The target is an ArnR1-like winged helix-turn-helix domain-containing protein from a Candidatus Aenigmatarchaeota archaeon. The site is a largely basic surface spanning helices, loops and neighbouring strands, and the binder is an antibody Fv.

Target sequence: MSRIPKESIYILRKLYTWNRIGNKYINVHYVFRAFPKRLRNKKLFKEWVNELVKLELVLLHKNGECISLNKHKLGEIESLIYS

Starting binder: VH: QVQLQESGPGLVKPSETLSLTCTVSGGSIIEFGSSSGWIRQPPGKGLEWIGSISEFGAISYNPSLKSRVTISVDTSKNQFSLKMNSMTAADTAVYYCARLDYLDDDEDSEDPIRAFAYWGQGTLVTVSS VL: QSALTQPPSVSGAPGQRVAISCTGSSANIGAGDPVHWYQQLPRTAPKLLIYGNNKRASGVPDRFSGSQSGTSASLVITGLQPEDEADYFCQSFDDSGESNVFGTGTKVTVL

Structure prediction before any mutation:
């Protein structure tokens, strides 16, 4: 398993804490705003989300406007956010 | 400031393929917060969304047009293109490239809402023998 | 739904109030997808007027206002001016087709 950046894990933790699983999606910009200002980088954030989508941990909705956690991967997600 | 400009032929023969290009300046095609796409308007009629490129680079199409439309991106030229097969007289329209973008600069305010804030000037495409 | 429904035309004298309805369904406006409004002057590209149901785009006078209720939305122009004569289109996102949908358009005539 590839090493996942801690900022990607932060995205997972926010979605998990906010209970955004399956069809309970949220606009991706809200997740971006949850980062501390010193960590807000639009290019990197886009890359972190893309990696999570490629790993099937995060789902895209509304033509990429919204995201949620893949409910079929909750075990792996929990392992990442609590490690 | 973001600007969009359509280019391509104004006349296409029936059954042939339309090919249009949109050149973007003052911003990048693939950029978090933005989605670029194609919208058409038959003369004297309403607007129809054709398809868009998401801020993550994924492409979405209007289901009614999906079987004959291809949108592609050339990030090195900051351009995106529309290819539409099997053109008929019903496809005669002004073709616009347009861009969804967030309107509020203060990210601490309300809901993040996007709308088609930037439009090209449009290019008329006529389908005729 | 392939298009949101708008009246074909409305008219008013200068200074009067006109309202333009935009009717959708439970798959778009009724699902909570925001409504946006565009003004199209003759032979020009559409220009964003109202976004997010009720927010005015930069430079848009406060005589333009928008609202949404249920599966419908409304654009209101008060203090109608001759330069307001244009076509107006609403737009939302349709969840069932996963697509952007525009209204059928309304021509505003200033008498």
């Amino acid at each position: 398993m590839s090493r996942i950046p801690k900022e990607s894990i932060y995205i997972l933790r926010k979605l998990y804490t906010w209970n955004r699983i399956g069809n309970k999606y949220i606009n991706v910009h809200y997740v971006f705003r949850a980062f501390p200002k010193r960590l807000r980088n639009k290019k990197l954030f886009k890359e972190w989300v893309n990696e999570l989508v490629k790993l099937e941990l995060v789902l895209l909705h509304k033509n990429g406007e919204c995201i949620s956690l893949n409910k079929h991967k909750l075990g792996e997600i929990e392992s990442l956010i609590y490690s | 400031q973001v600007q969009l400009q359509e280019s391509g032929p104004g006349l296409v023969k029936p059954s042939e393929t339309l090919s249009l290009t949109c050149t973007v300046s003052g911003g990048s095609i693939i950029e978090f917060g933005s989605s670029s796409g194609w919208i058409r308007q038959p003369p004297g009629k309403g607007l129809e969304w054709i398809g868009s490129i998401s801020e993550f680079g994924a492409i979405s199409y209007n289901p009614s047009l999906k079987s004959r439309v291809t949108i592609s991106v050339d990030t090195s030229k900051n351009q995106f293109s529309l290819k539409m097969n099997s053109m008929t007289a019903a496809d005669t329209a002004v073709y616009y490239c347009a861009r969804l973008d967030y309107l509020d600069d203060d990210e601490d305010s309300e809901d993040p809402i996007r709308a088609f804030a930037y439009w090209g000037q449009g290019t008329l495409v006529t389908v005729s023998s | 739904q392939s298009a949101l429904t708008q009246p074909p035309s409305v008219s008013g004298a200068p200074g009067q109030r006109v309202a333009i309805s935009c009717t959708g369904s439970s798959a778009n406006i009724g699902a909570g997808d925001p409504v946006h409004w565009y003004q199209q002057l003759p032979r020009t590209a559409p220009k964003l007027l109202i976004y997010g149901n009720n927010k005015r785009a930069s430079g848009v006078p406060d005589r333009f206002s928008g609202s949404q209720s249920g599966t419908s939305a409304s654009l209101v122009i008060t203090g109608l001016q001759p330069e307001d004569e244009a076509d107006y289109f609403c737009q939302s996102f349709d969840d069932s087709g996963e697509s952007n949908v525009f209204g059928t358009g309304t021509k505003v005539t200033v008498l």

Binder residues carry H: for the heavy chain or L: for the light chain, target residues have no prefix, and numbering is sequential along each chain. All structures and outcomes here are computed, and none has been confirmed by experiment.

In the starting model, H:F32 lies against V28, H29, F32, K42 and F45, while H:F56 sits among V28, K46, V49, N50, L60 and G64. CDR-H3 runs along N27, H29, Y30 and R33, and the light chain meets the loop bearing K62 and N63. Each variant is built on the incumbent, the best design so far.

## Variant 1: H:E107D and L:D33N

With H:E107D and L:D33N in place, the binder is predicted to outperform the starting design by a wide margin. In CDR-H3, H:E107 only grazes R33, whereas H:D107 makes a backbone hydrogen bond to it, and neighbouring H:D108 gains packing and a salt bridge there. In CDR-L1, a salt bridge to K62 becomes a hydrogen bond, and elsewhere H:I30 settles against K46. A closer fit around R33 may explain the gain, though the mutations are not separated. Both are carried forward.

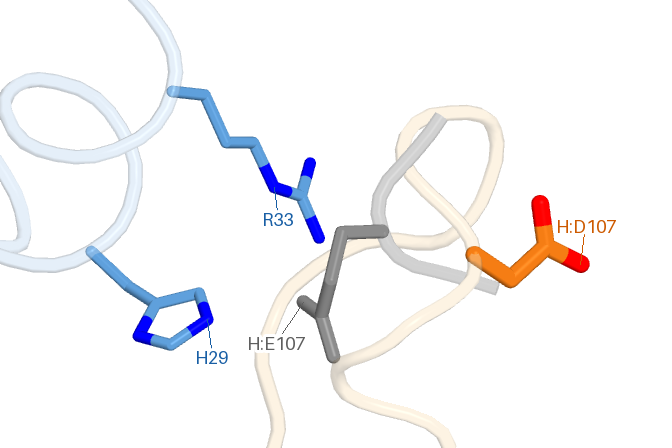
H:E107D beside H29 and R33, with the old side chain gray, the new one orange and target residues blue. Dashes in these pictures mark polar contacts in a single prediction; a bond that most other predictions lack is treated as absent in the text.

## Variant 2: L:N33I

Checked in silico, L:N33I looks like a severe downgrade. Isoleucine cannot replace the side-chain hydrogen bond to K62, and the binder can no longer be placed reliably. This position seems to need a polar group, and the incumbent stands.

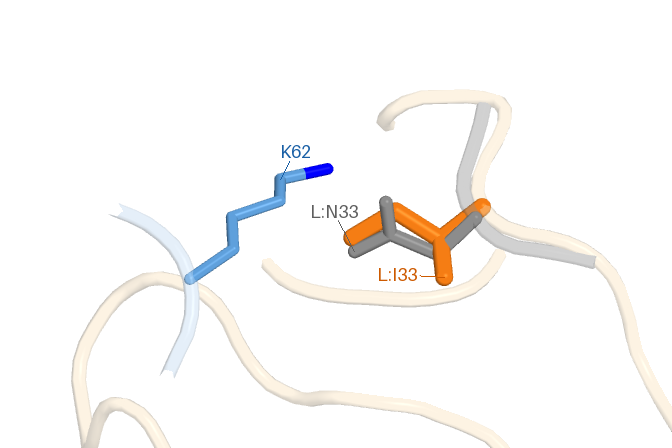
L:N33I near K62, with the variant laid onto the earlier design's pose.

## Variant 3: L:N33I and L:F93S

Should the binder carry L:N33I and L:F93S, its affinity is predicted to fall. The hydrogen bond to K62 goes, as does the CDR-L3 ring lying against K62 and N63, and neither replacement finds a lasting partner. The binder also adopts a different pose, so the milder loss than with L:N33I alone need not mean that serine repairs anything locally. Neither is kept.

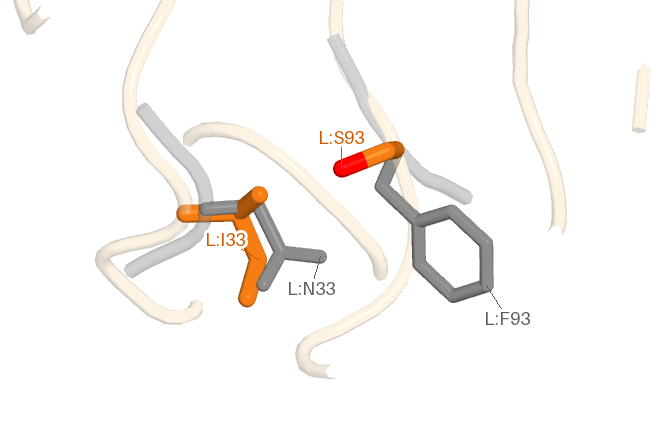
L:F93S and L:N33I, with the old binder laid onto the new pose.

## Variant 4: H:D108N

With H:D108N, the modelled binder underperforms the incumbent. The aspartate bridges to R33 and R40, and also holds R33 through packing and a backbone hydrogen bond. Asparagine keeps no stable contact, while H:D107 trades its bond to R33 for a salt bridge with R40. Since the shape hardly changes, the charge probably matters, and the aspartate stays.

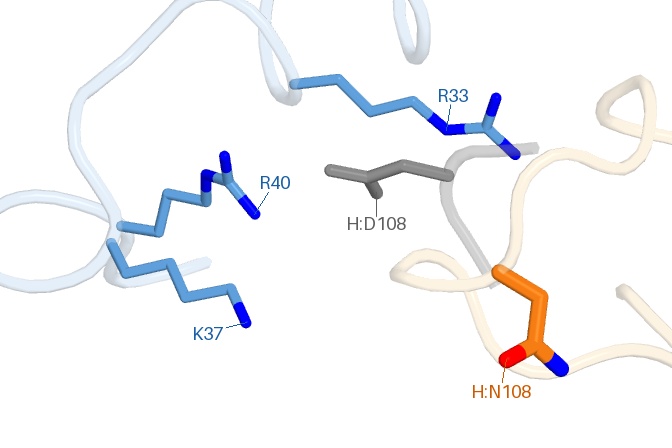
H:D108N with R33, K37 and R40.

## Variant 5: H:F32H and H:E110Y

In silico, H:F32H with H:E110Y looks like a major downgrade and is dropped. The first puts a polar ring into the largely hydrophobic patch around V28, F32 and F45. The second removes an acid from a position that makes a backbone hydrogen bond to R33. Either could be responsible, and the predicted complex is too uncertain to show new contacts.

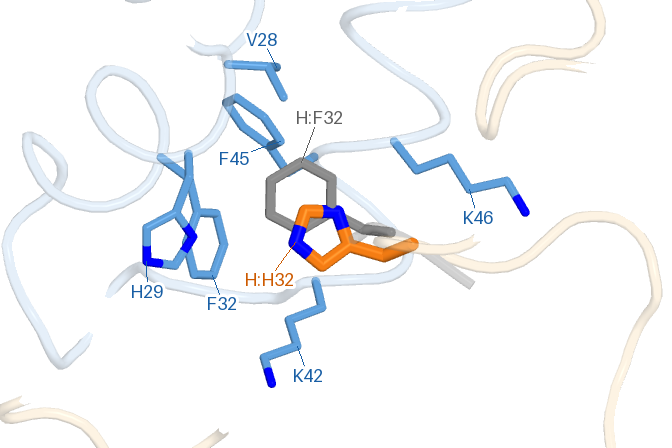
H:F32H among V28, H29, F32, K42, F45 and K46.

## Variant 6: H:D108Q and L:D95Q

If the binder carries H:D108Q and L:D95Q, its affinity is expected to drop. H:Q108 lets go of R33 and R40, and in CDR-L3 the salt bridge from L:D95 to K62 gives way to a glancing contact with Y25. The links from H:D105 to K42 and from H:E110 to R33 also disappear. Removing acids that face basic residues is the likely cost, and both aspartates are retained.

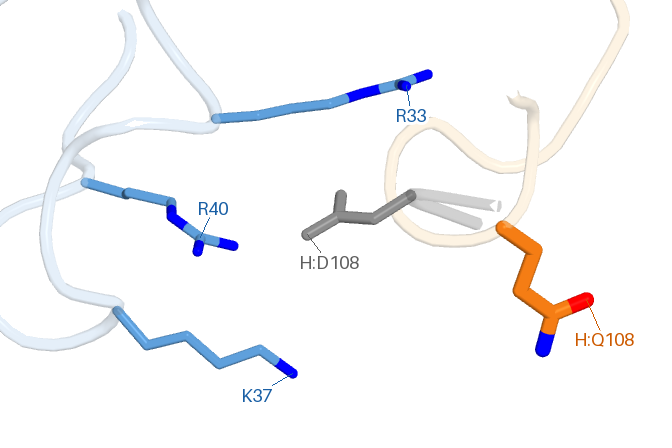
H:D108Q with R33, K37 and R40.

## Variant 7: H:E55Q

With H:E55Q in place, the binder far outperforms the incumbent in the prediction. This CDR-H2 glutamate rests against K46, whereas glutamine hydrogen-bonds to the backbone of G64. Nearby, H:I30 gains a backbone hydrogen bond to K46, and H:F56 gains packing and a backbone hydrogen bond with N50. An amide can donate a hydrogen bond where a carboxylate cannot, which plausibly seats both loops better. This becomes the incumbent.

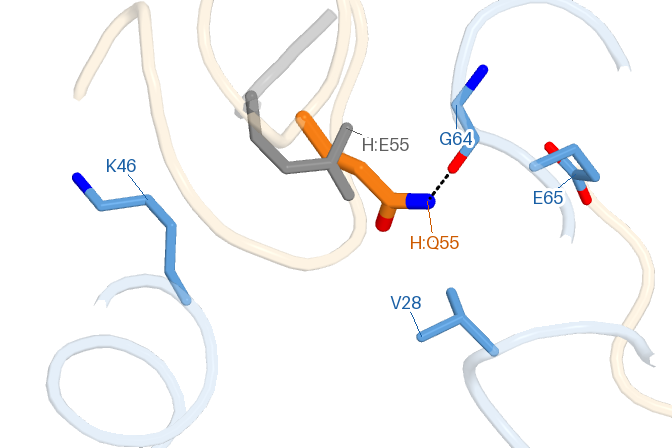
H:E55Q with V28, K46, G64 and E65.

## Variant 8: H:S54D

Computed next, H:S54D looks like a downgrade. The CDR-H2 serine just brushes N63, while aspartate presses against N63 and G64. H:D108 gains a salt bridge to K37, but H:I30 loses its backbone bond to K46. A charge against this neutral stretch may cost more in desolvation than the contact returns, and serine is kept.

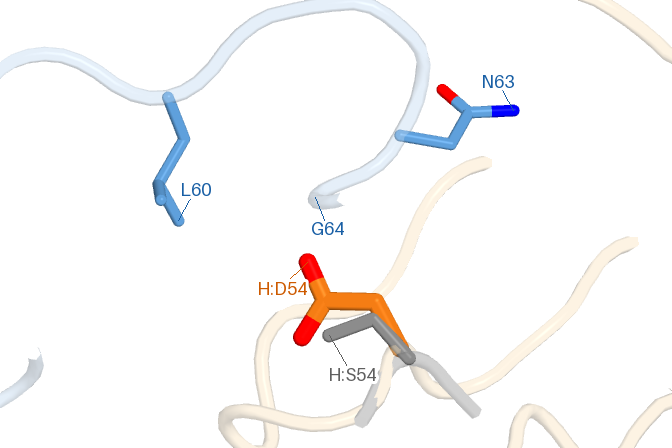
H:S54D beside L60, N63 and G64.

## Variant 9: L:F93Y and L:E98T

Should the binder carry L:F93Y and L:E98T, its predicted affinity falls steeply. Tyrosine keeps the ring's contact with K62 but loses N63, and threonine only skims N63 where L:E98 makes a backbone hydrogen bond. Both changes loosen CDR-L3 from the same asparagine, which a new bridge from H:D108 to K37 apparently cannot offset. The incumbent stays.

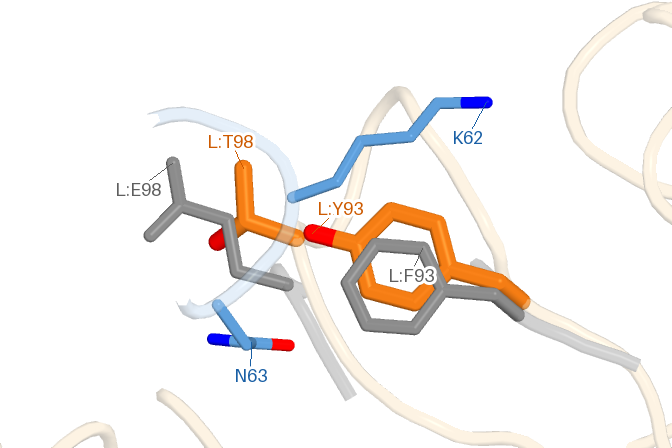
L:F93Y and L:E98T with K62 and N63.

## Variant 10: H:P112D and L:F93T

With H:P112D and L:F93T, the binder is predicted to trail the incumbent badly. H:P112 nestles against N27, H29, Y30 and R33, with a backbone hydrogen bond to N27, and L:F93 covers K62 and N63. No dependable pose emerges for the replacements. Lost packing and a more flexible CDR-H3 are both plausible causes, and neither mutation is kept.

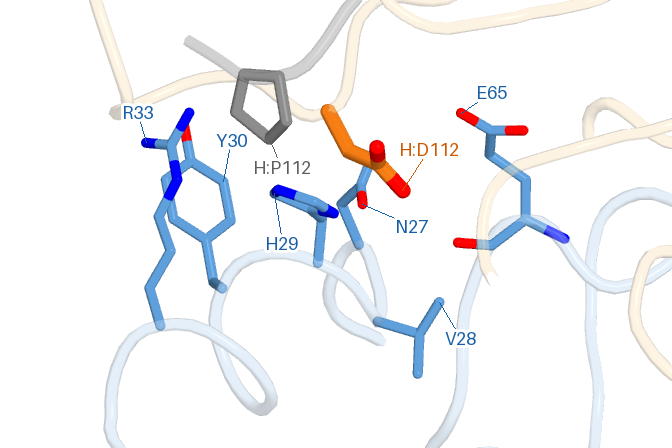
H:P112D near N27, H29, Y30 and R33, with the variant laid onto the earlier design's pose.

## Variant 11: H:F56Y and L:D95E

Checked computationally, H:F56Y with L:D95E looks like a step down. Tyrosine keeps much of the phenylalanine's packing but loses V28 and the backbone bond to N50, and H:I30 loses its backbone bond to K46. The longer L:E95 hydrogen-bonds to Y25 instead of pairing with K62. Both conservative changes seem to disturb the fit, in unknown proportion, and both are discarded.

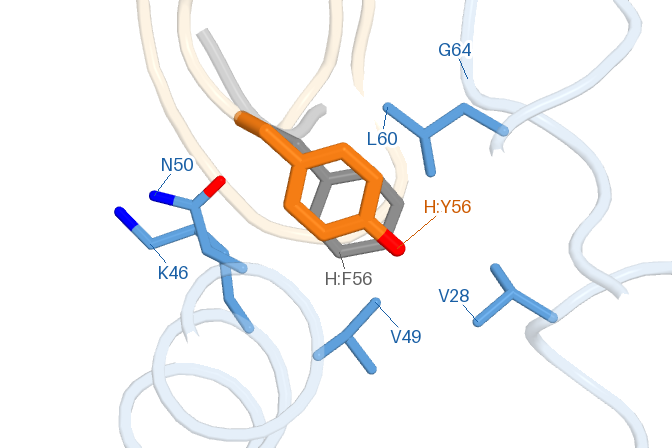
H:F56Y among V28, K46, V49, N50, L60 and G64.

## Variant 12: H:D105T

If the binder carries H:D105T, its affinity is expected to hold about steady. This CDR-H3 position exchanges a salt bridge with K42 for packing against H29. Either the bridge is worth little or the new contact compensates. The incumbent keeps its aspartate.

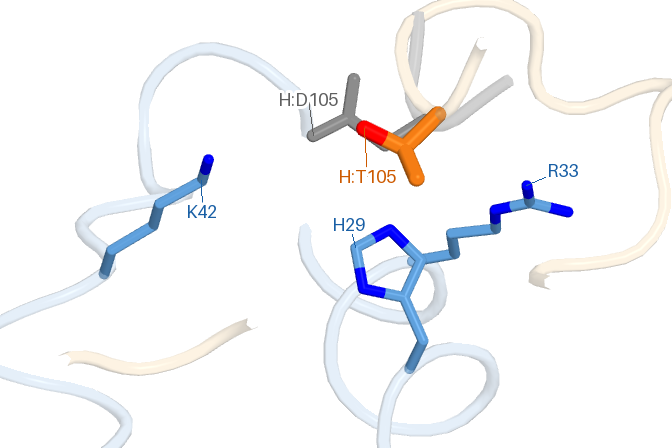
H:D105T with H29, R33 and K42.

## Variant 13: H:F32M

With H:F32M in place, the modelled binder underperforms the incumbent. Methionine still reaches from CDR-H1 to F32, K42 and F45 but misses V28 and H29. H:Y102 also comes off H29, although H:S109 gains a backbone bond there. A flexible hydrophobic chain seems not to fill this patch as the broad ring does, and phenylalanine stays.

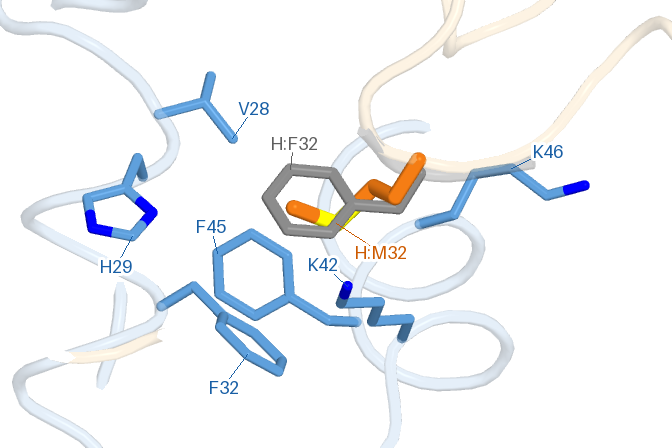
H:F32M among V28, H29, F32, K42, F45 and K46.

## Variant 14: H:D108G and L:F93L

In silico, H:D108G with L:F93L looks like a large downgrade. Glycine preserves the backbone bond to R33 but gives up the packing there and the salt bridges to R33 and R40. Leucine reaches K62 but no longer N63. The losses lie in different parts of the site and may add up. Neither mutation goes forward.

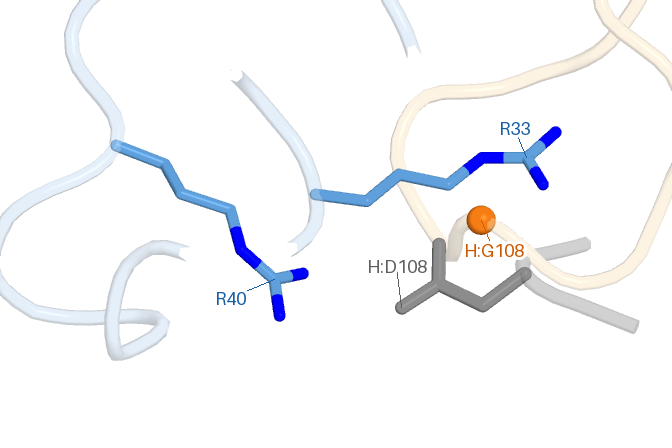
H:D108G with R33 and R40.

## Variant 15: H:Y102V and L:E98Y

Should the binder carry H:Y102V and L:E98Y, its computed affinity drops sharply. Valine removes the CDR-H3 ring lying against H29, and tyrosine adds bulk where L:E98 makes its backbone bond to N63. With no trustworthy placement of this variant, the contacts cannot tell us which matters more. The incumbent is unchanged.

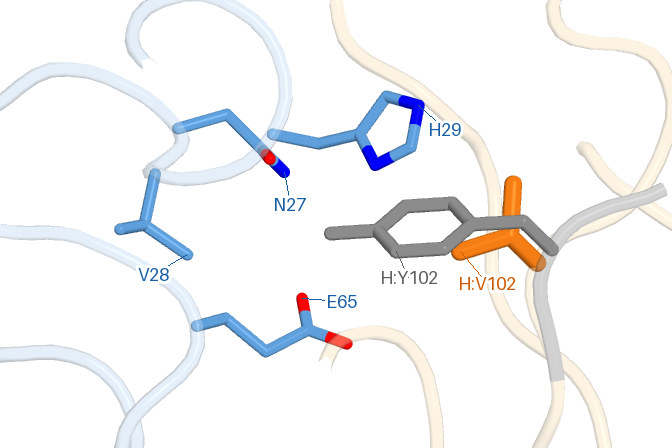
H:Y102V with N27, V28, H29 and E65.

## Variant 16: H:S60Y

With H:S60Y, the binder is predicted to outperform the incumbent. The CDR-H2 serine both touches and hydrogen-bonds to N63, while tyrosine keeps only the packing. The ring may cover the asparagine more fully, but the contacts alone do not explain the gain. The mutation is carried forward.

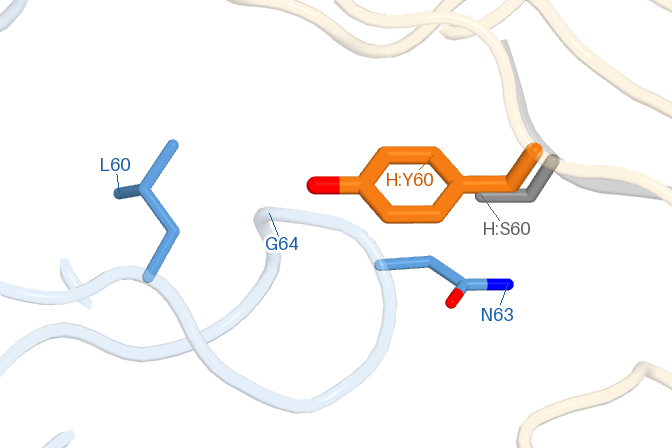
H:S60Y beside L60, N63 and G64.

## Variant 17: L:F93H

Checked in silico, L:F93H looks like a severe downgrade. Histidine lies against K62 and N63 as phenylalanine does, so no lost partner accounts for it. A smaller, more polar ring may be a poorer match for the lysine's aliphatic stem. Phenylalanine is retained.

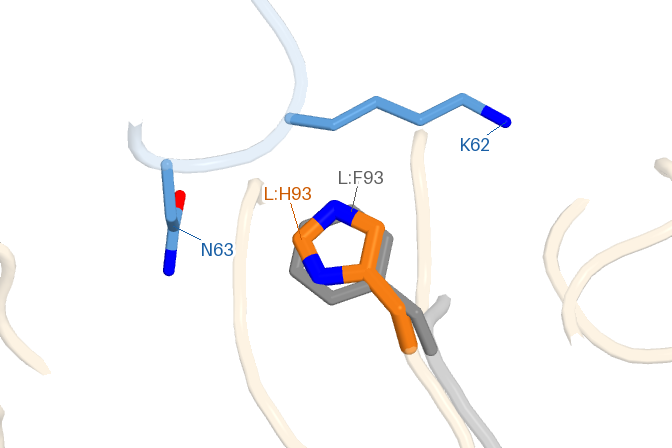
L:F93H with K62 and N63.

## The resulting design

The best design overall is variant 16, which carries H:E55Q, H:S60Y, H:E107D and L:D33N. It is predicted to bind far better than the start, with a confidently modelled interface.

Final binder: VH: QVQLQESGPGLVKPSETLSLTCTVSGGSIIEFGSSSGWIRQPPGKGLEWIGSISQFGAIYYNPSLKSRVTISVDTSKNQFSLKMNSMTAADTAVYYCARLDYLDDDDDSEDPIRAFAYWGQGTLVTVSS VL: QSALTQPPSVSGAPGQRVAISCTGSSANIGAGNPVHWYQQLPRTAPKLLIYGNNKRASGVPDRFSGSQSGTSASLVITGLQPEDEADYFCQSFDDSGESNVFGTGTKVTVL

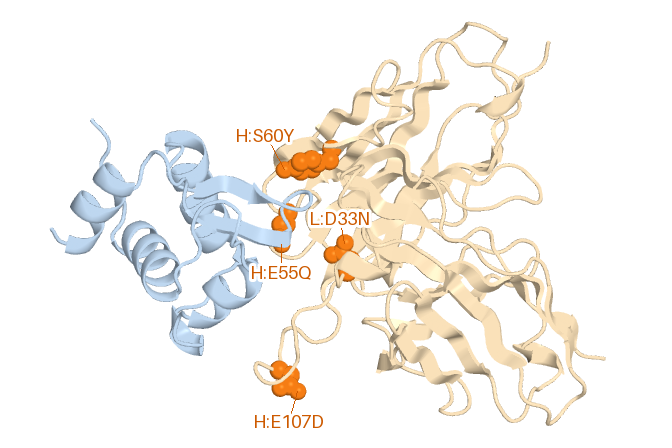
The whole final complex, with the target pale blue, the binder pale orange and side chains that differ from the start as orange spheres.

## What this target wants

The predictions favor phenylalanine at H:32 and H:56, on the hydrophobic patches around V28, and at L:93, against K62 and N63. Single mutations support this at H:32 and L:93, and every variant that replaces L:F93 fares worse. The case for keeping H:F56, H:Y102, H:P112 and L:E98 rests on their contacts and on paired mutations.

They also favor well-placed acids, most clearly aspartate at H:108 facing R33 and R40, and probably aspartate at L:95 facing K62. Aspartate at H:107 and asparagine at L:33 help as a pair, while H:105 tolerates threonine. Along N63 and G64, the preference is for neutral side chains: a hydrogen-bonding glutamine at H:55, tyrosine at H:60 and a small serine at H:54.

The changes to avoid, on these predictions, are neutralizing H:D108, putting a hydrophobic residue such as isoleucine at L:33, and making the aromatic contacts smaller or more polar. Nor does a basic target reward acid everywhere: at both H:54 and H:55, the neutral residue is predicted to bind better.